# An antibody Fv against a carboxymuconolactone decarboxylase family protein

The starting design is an antibody Fv whose loops sit against a largely helical surface of a carboxymuconolactone decarboxylase family protein from Roseovarius indicus.

Target: MSEKHDAGMAVRRRVLGEAHVDRAEAAKTPLDAPFQEMITEGAWGTVWASDAISLRERSMLTLALLAATGNFEEIPMHIRATARTGASARDVAEAFQHVAV

Starting design: VH: QVQLQQPGAELVRPGASVKLSCKASGYTLEDAYINWFKQRPDQGLEWIGRIILEYGVAHYNQKFKDKAILTVDRSSSTAYMQLSSLTSEDSAVYYCTRTLSYEFPGFPLGYWGQGTSVTVSS VL: DVVMTQTPLSLPVSLGDQASISCRSSQTLLHRFFGNNLHWYLQKPGQSPKLLIYKVSNRLSGVPDRFSGSGSGTDFTLKISRVEAEDLGVYFCSQNLGRTPTFGGGTKLEIK

A model of the two together, with the target as the first chain:
Amino acid sequence: MSEKHDAGMAVRRRVLGEAHVDRAEAAKTPLDAPFQEMITEGAWGTVWASDAISLRERSMLTLALLAATGNFEEIPMHIRATARTGASARDVAEAFQHVAV
Amino acid sequence: QVQLQQPGAELVRPGASVKLSCKASGYTLEDAYINWFKQRPDQGLEWIGRIILEYGVAHYNQKFKDKAILTVDRSSSTAYMQLSSLTSEDSAVYYCTRTLSYEFPGFPLGYWGQGTSVTVSS
Amino acid sequence: DVVMTQTPLSLPVSLGDQASISCRSSQTLLHRFFGNNLHWYLQKPGQSPKLLIYKVSNRLSGVPDRFSGSGSGTDFTLKISRVEAEDLGVYFCSQNLGRTPTFGGGTKLEIK
Repeated sequence: MSEKHDAGMAVRRRVLGEAHVDRAEAAKTPLDAPFQEMITEGAWGTVWASDAISLRERSMLTLALLAATGNFEEIPMHIRATARTGASARDVAEAFQHVAV
Repeated sequence: QVQLQQPGAELVRPGASVKLSCKASGYTLEDAYINWFKQRPDQGLEWIGRIILEYGVAHYNQKFKDKAILTVDRSSSTAYMQLSSLTSEDSAVYYCTRTLSYEFPGFPLGYWGQGTSVTVSS
Repeated sequence: DVVMTQTPLSLPVSLGDQASISCRSSQTLLHRFFGNNLHWYLQKPGQSPKLLIYKVSNRLSGVPDRFSGSGSGTDFTLKISRVEAEDLGVYFCSQNLGRTPTFGGGTKLEIK
């Protein structure tokens, strides 16, 4: 069990919530499990686990990047995550204004 | 296991409408987008649009905006696509599908319905 | 939209031959953390597309090692070292990054 996996899982639970992660882990299939591991170590354990900026700032950046790149499928989950990361509705609105400029 | 269940075939008349279903099972239905594709034998796979099951918010390929309406029934975890003013150009197999992960982008469409064959004939 | 161009459109082979399918994207598919966002599918007659290879070269569990993928950026190749009857069908390359997921036009692998 890698340190990146453990750190990634901890941050993933903090950001997306325990109930979400519990359901996702219980429902994993052999088809999707390798992709979830790439995300847990690569995104959560490598990028989101860093304390260089806050979880609030990471939520704002992630939402702006998803919108700017047209990755709309991932936006609703990351909006829900703002309840745990501390990004307010105003913060989200400000982040999206940067995409519009 | 995640499954997307579609009816096998629909035979319809020109000018009519048809409503195709895609019943999703598995976790995280409120977070899932259902994508829809059209496949004619010689034209490959065309993306029609996607809809989020939780909110019923749809995004469309501009080509299909006057042809397709995407809706959801959250209580049955079913996405629908209504095709209107049917012509022979609408005869195709229609697939619903979703990505293998949606926490971050860039992952393949891995869960596919079996497809619904729509035949428009007089 | 990212345009995916496959060649050839039809690839007649004898069983046991090597097969090679090319896919070119109109934009780079490289993601700095997750690699190149290029996937390969096989669609057999009457079936939905089935994922074979993800992120250029990674075979899904159960996919034989005679399938290999390579390439980067905008140019990608799928190779089948010894074609078997079960490999026949239409192969698609695909990307699912950005606003619209897109597929190549397909390559039909068929017996001569």

All structures and binding outcomes here are computed predictions, not measurements. Residues are numbered sequentially along each chain, without an antibody numbering scheme.

In CDR-H3, VH E103 meets a polar cluster around target R12, VH F104 occupies a mostly hydrophobic pocket, and VH F107 lies on target F35, M38 and I39. CDR-H1 reaches target R23, E73 and R80, while VL touches target F35, M38 and the loop at G70 and N71. Each design is built on, and compared with, the best so far, called the template.

## The CDR-H3 tip and CDR-H1

The first design pairs VH F104V with VH F107R, a change that seems to hurt predicted binding. VH F104 nestles among target I39, A43, W44, W48 and H78, whereas the shorter valine reaches only target F35 and I39. Arginine at VH 107 keeps target F35 but trades M38 and I39 for salt bridges to E73 and E74. The new charge pairs probably do not repay the lost aromatic packing, though the two edits cannot be judged separately.

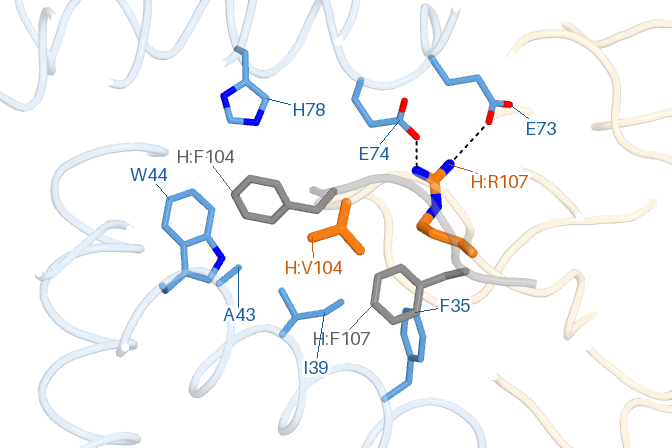
VH F104V and F107R near target F35, I39, W44, E73 and E74, with old side chains gray, new ones orange and target residues blue. Only one of the repeated predictions is pictured each time, with dashes for its possible hydrogen bonds; the discussion ignores those that don't recur across predictions.

The sequence containing VH A32R is predicted to bind the target more tightly. Neither alanine nor arginine makes a lasting target contact from this CDR-H1 position, so the contacts do not explain the gain. This design becomes the template.

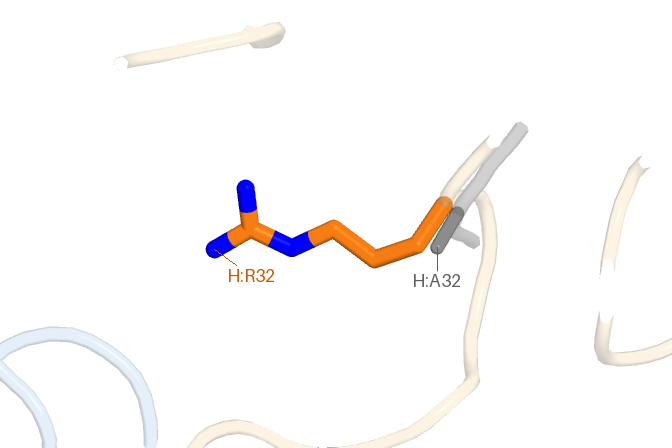
VH A32R, with no target residue near enough to be drawn.

Following VH Y102F and VH E103M, predicted affinity falls far below the template's. In the template, VH Y102 rests on target M77, while VH E103 forms a salt bridge with target R12 and hydrogen bonds with H20, Q36 and W44. The edited Fv cannot be placed reliably on the target. Methionine lacks the carboxylate that serves this polar network, a plausible cause, but the tyrosine hydroxyl disappears at the same time.

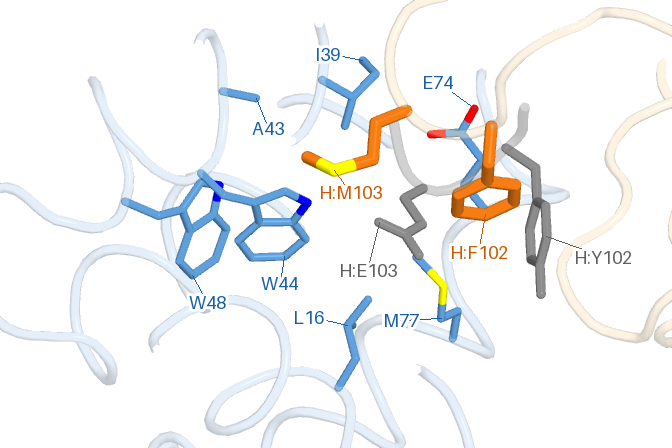
VH E103M and Y102F, with target residues including L16, I39, W44 and M77.

Should VH E30D be adopted, the target is expected to be held more weakly. This CDR-H1 glutamate forms a salt bridge with target R23 and a hydrogen bond with target H20, and aspartate sustains neither. The charge is the same, so the likely issue is reach, aspartate being one methylene shorter.

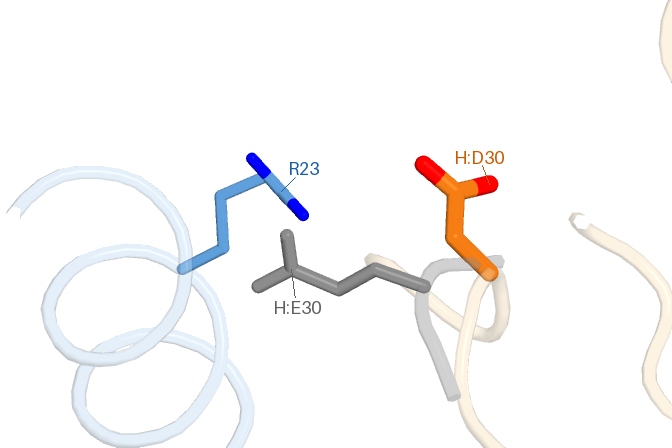
VH E30D beside target R23, with the old binder laid onto the new pose.

## The VL framework and the surface around target E73

The VL Y54L form of the binder grips the target less tightly in the prediction. This framework tyrosine lies against target F35 and M38, neighbours on one helical face, while leucine touches only F35. A flat ring may suit this surface better than a branched chain. New polar links, from VH D31 to target R23 and from VH H59 to target E73, apparently do not compensate.

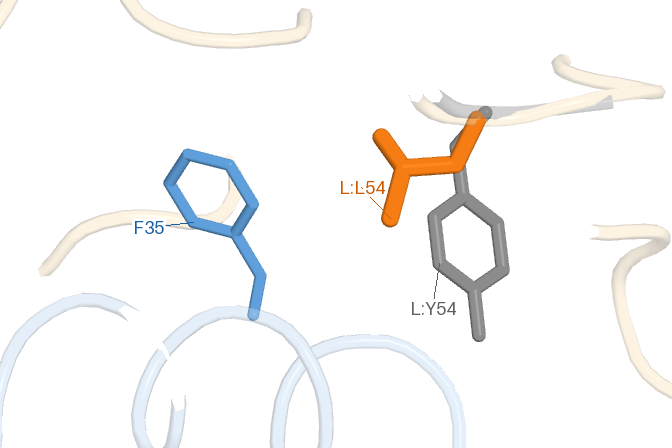
VL Y54L beside target F35, with the old binder laid onto the new pose.

The VH Y33G edit seems to help predicted binding. The CDR-H1 tyrosine leans on target E73, whereas glycine meets that residue through a backbone hydrogen bond. Elsewhere, VH E103 gains packing against target R12, and VL R99 against target F72. Removing the bulky ring may let the Fv settle more comfortably. The template now carries VH A32R and Y33G.

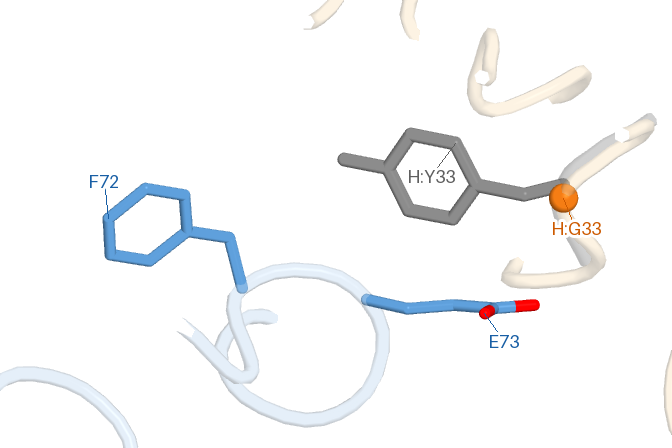
VH Y33G beside target F72 and E73.

The sequence containing VL Y54M is modelled as binding more loosely. Methionine touches both target F35 and M38, just as tyrosine does, and VL L51 also picks up target F35. The list of partners therefore does not explain the loss. As with leucine, a greasy chain may be an imperfect substitute for a rigid aromatic face.

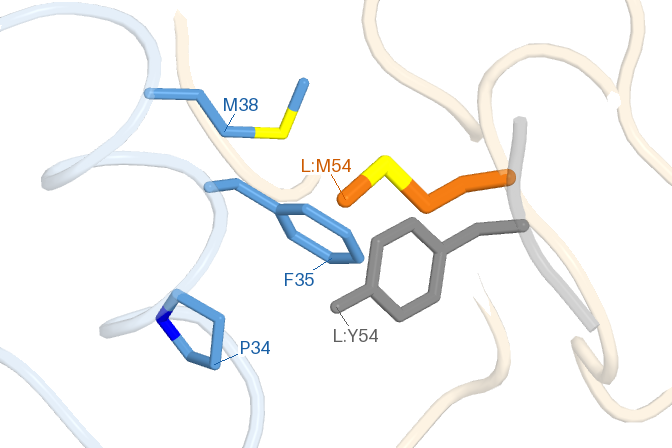
VL Y54M beside target P34, F35 and M38.

With the template as reference, computed affinity after VL Y54K drops steeply. Tyrosine covers target F35 and M38, but with lysine no dependable binding arrangement emerges. Placing a charge against these nonpolar side chains probably adds a desolvation cost to the loss of the ring.

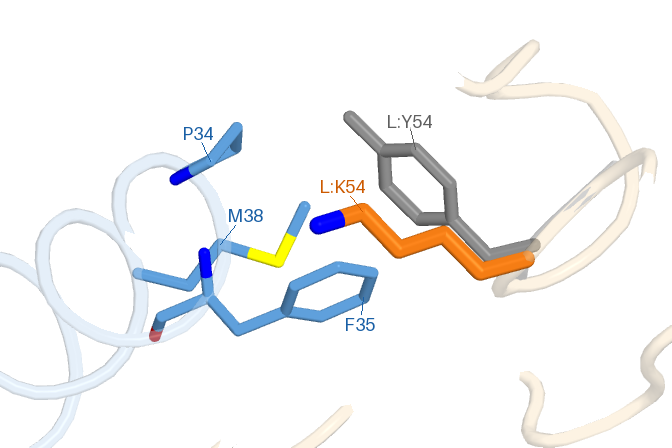
VL Y54K laid onto the template's pose, near target P34, F35 and M38.

## CDR-H3 and the neighbouring VL residues

Should VH E103F be adopted, the target is predicted to be held far more weakly. Glutamate lays its carbon chain along target L16 and M77 while its charged end engages target R12, H20, Q36 and W44. The phenylalanine design finds no trustworthy placement. This edit stands alone, so it shows that the position itself matters, presumably because a bulky, nonpolar ring cannot satisfy those polar partners.

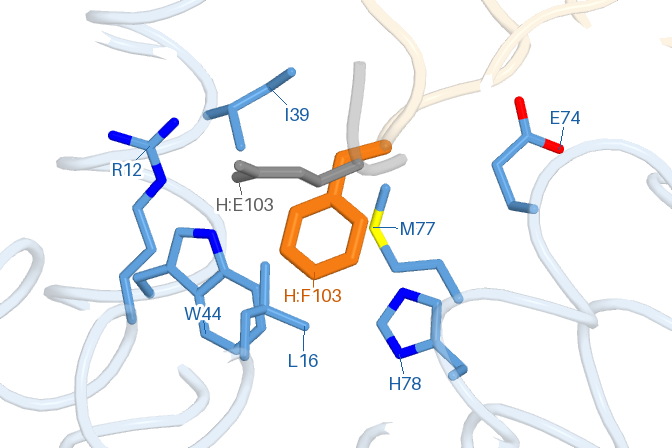
VH E103F laid onto the template's pose, near target R12, L16, W44, M77 and H78.

The form carrying VH L100G and VL R32I is predicted to grip the target more tightly. Leucine at VH 100 contacts target L31, D32 and F35, while glycine only grazes D32. VL 32, in CDR-L1, has no persistent target contact before or after.

The new contacts appear elsewhere. VH Y102 now lies against target F35, and VH R32, introduced earlier, packs and forms a salt bridge with target E74, although VH D31 loses its bridge to target R80. Glycine may give the loops room to rearrange, but neither edit can be credited alone. Both join the template.

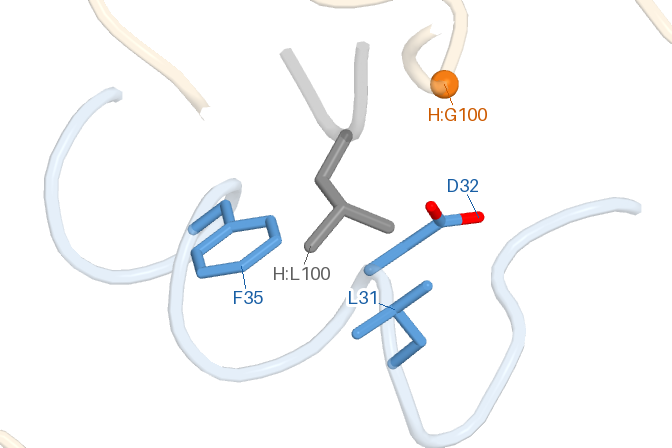
VH L100G beside target L31, D32 and F35.

The VH F104W edit seems to hurt modelled binding. Tryptophan keeps target I39 and A43 and reaches T62, but gives up W44, W48 and H78. The larger ring system probably cannot sit as phenylalanine does, which suggests that this pocket selects for shape as well as aromatic character.

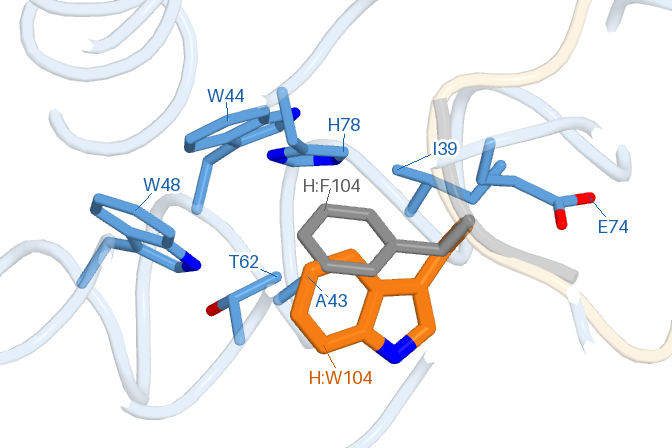
VH F104W among target I39, A43, W44, W48, T62 and H78.

The sequence containing VH E103L and VL G98A is computed to bind far more loosely. In the template, VH E103 holds its polar network, and VL G98 in CDR-L3 makes a backbone hydrogen bond to target N71. The new complex is too uncertain for contacts to be read. Loss of the carboxylate fits the methionine and phenylalanine results, though the alanine may also contribute.

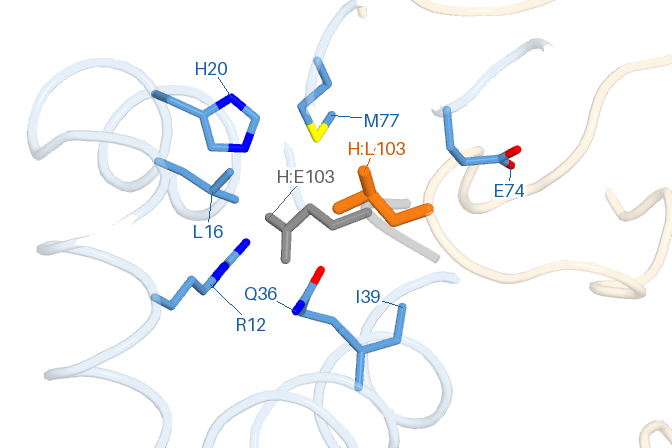
VH E103L laid onto the template's pose, near target R12, L16, H20, Q36 and M77.

Predicted affinity following VH Y102F and VL Y54W is roughly maintained. Phenylalanine at VH 102 preserves packing with target D32, F35 and I39 but drops the hydrogen bond to D32. Tryptophan at VL 54 extends coverage from target F35 to P34 and M38. Nearby, VH E103 loses its hydrogen bond to target H20 and shifts its packing from target R12 to W44. Both aromatic swaps may be tolerated, or a gain may cancel a loss. The template stays as it is.

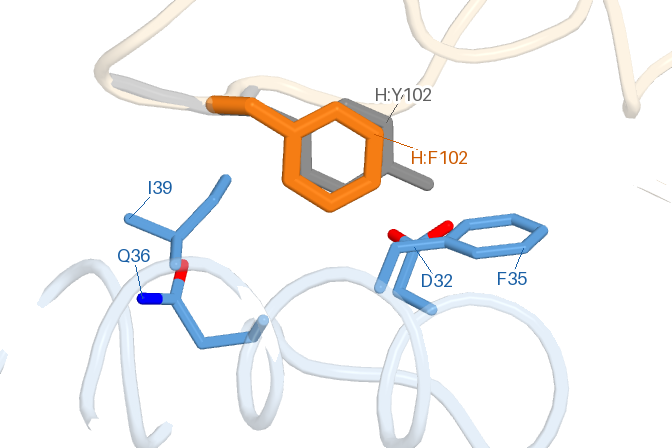
VH Y102F beside target D32, F35, Q36 and I39.

With VH F104S, the target is expected to be held far more weakly. Of the pocket formed by target I39, A43, W44, W48 and H78, serine touches only I39. A small polar side chain presumably leaves this hydrophobic space unfilled. Taken with valine and tryptophan, this points to phenylalanine as the closest fit among those tried.

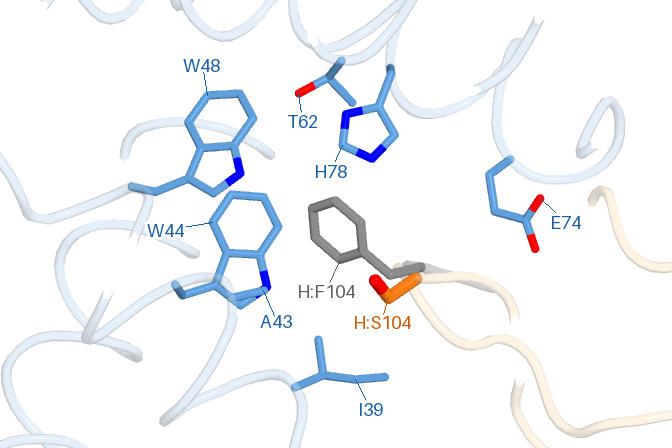
VH F104S among target I39, A43, W44, W48 and H78.

## The base of CDR-H3 and CDR-H1

The form with VH G100A and VH Y111R grips the target far less tightly in the prediction. Alanine touches target F35, where glycine only brushes target D32. Arginine at VH 111 keeps tyrosine's contacts with target T29 and L31 and turns the hydrogen bond to D32 into a salt bridge.

Locally this looks harmless, but VH R32 loses its hold on target E74, and VH Y102 its hydrogen bond to target D32. The pair may disturb the surrounding loop arrangement, with each edit's share unknown.

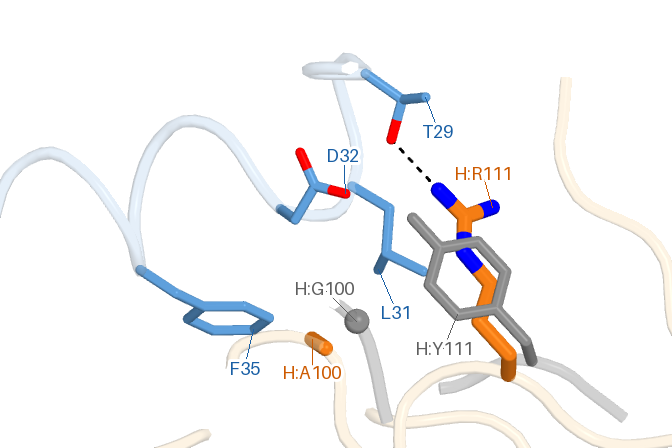
VH Y111R and G100A near target T29, L31, D32 and F35.

Combining VH G33Y with VH Y111Q seems to hurt predicted binding. The restored tyrosine at VH 33 leans on target E73 and keeps the backbone hydrogen bond, so that bond does not require glycine. Glutamine at VH 111 lets go of target T29, L31 and D32, and VH R32 loses its packing against target E74. The detached loop base is a plausible cause, but the reversal of an earlier helpful edit may matter too.

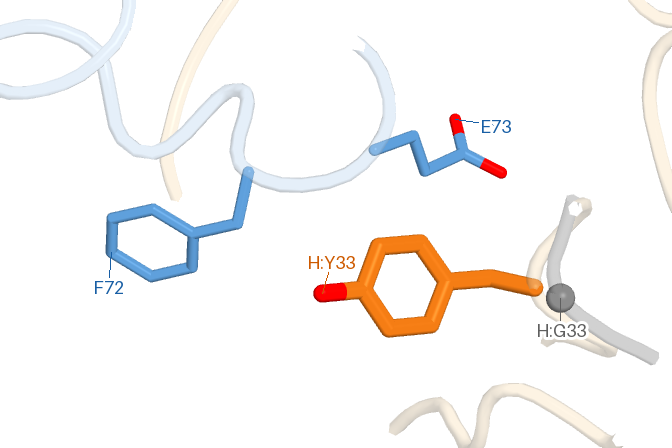
VH G33Y beside target F72 and E73.

## The whole interface

The best design carries VH A32R, Y33G and L100G together with VL R32I. It is predicted to bind far better than the starting design, with a confidently modelled interface.

Final design: VH: QVQLQQPGAELVRPGASVKLSCKASGYTLEDRGINWFKQRPDQGLEWIGRIILEYGVAHYNQKFKDKAILTVDRSSSTAYMQLSSLTSEDSAVYYCTRTGSYEFPGFPLGYWGQGTSVTVSS VL: DVVMTQTPLSLPVSLGDQASISCRSSQTLLHIFFGNNLHWYLQKPGQSPKLLIYKVSNRLSGVPDRFSGSGSGTDFTLKISRVEAEDLGVYFCSQNLGRTPTFGGGTKLEIK

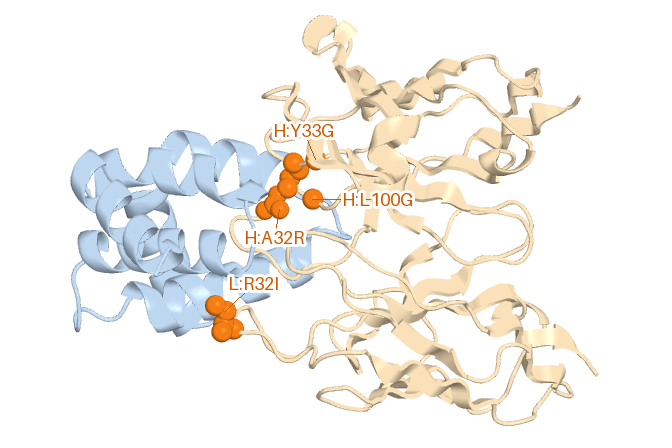
The final complex, with the target pale blue, the binder pale orange and side chains that differ from the start as orange spheres.

The predictions favor an interface centred on CDR-H3, with glutamate at VH 103 for the polar cluster of target R12, H20, Q36 and W44, and phenylalanine at VH 104 for the adjoining pocket. On the helical face around target F35 they favor an aromatic residue at VL 54, accompanied by the rings of VH Y102 and F107. Tyrosine also appears preferable at VH 111, against target T29, L31 and D32, although these three VH positions are tested only in paired edits.

Around that core, the favored design has glycine at VH 33 and 100, arginine at VH 32 facing target E74, and glutamate retained at VH 30. The predictions argue against hydrophobic replacements at VH 103, smaller or larger residues at VH 104, a shorter acid at VH 30, and nonaromatic residues at VL 54, especially lysine.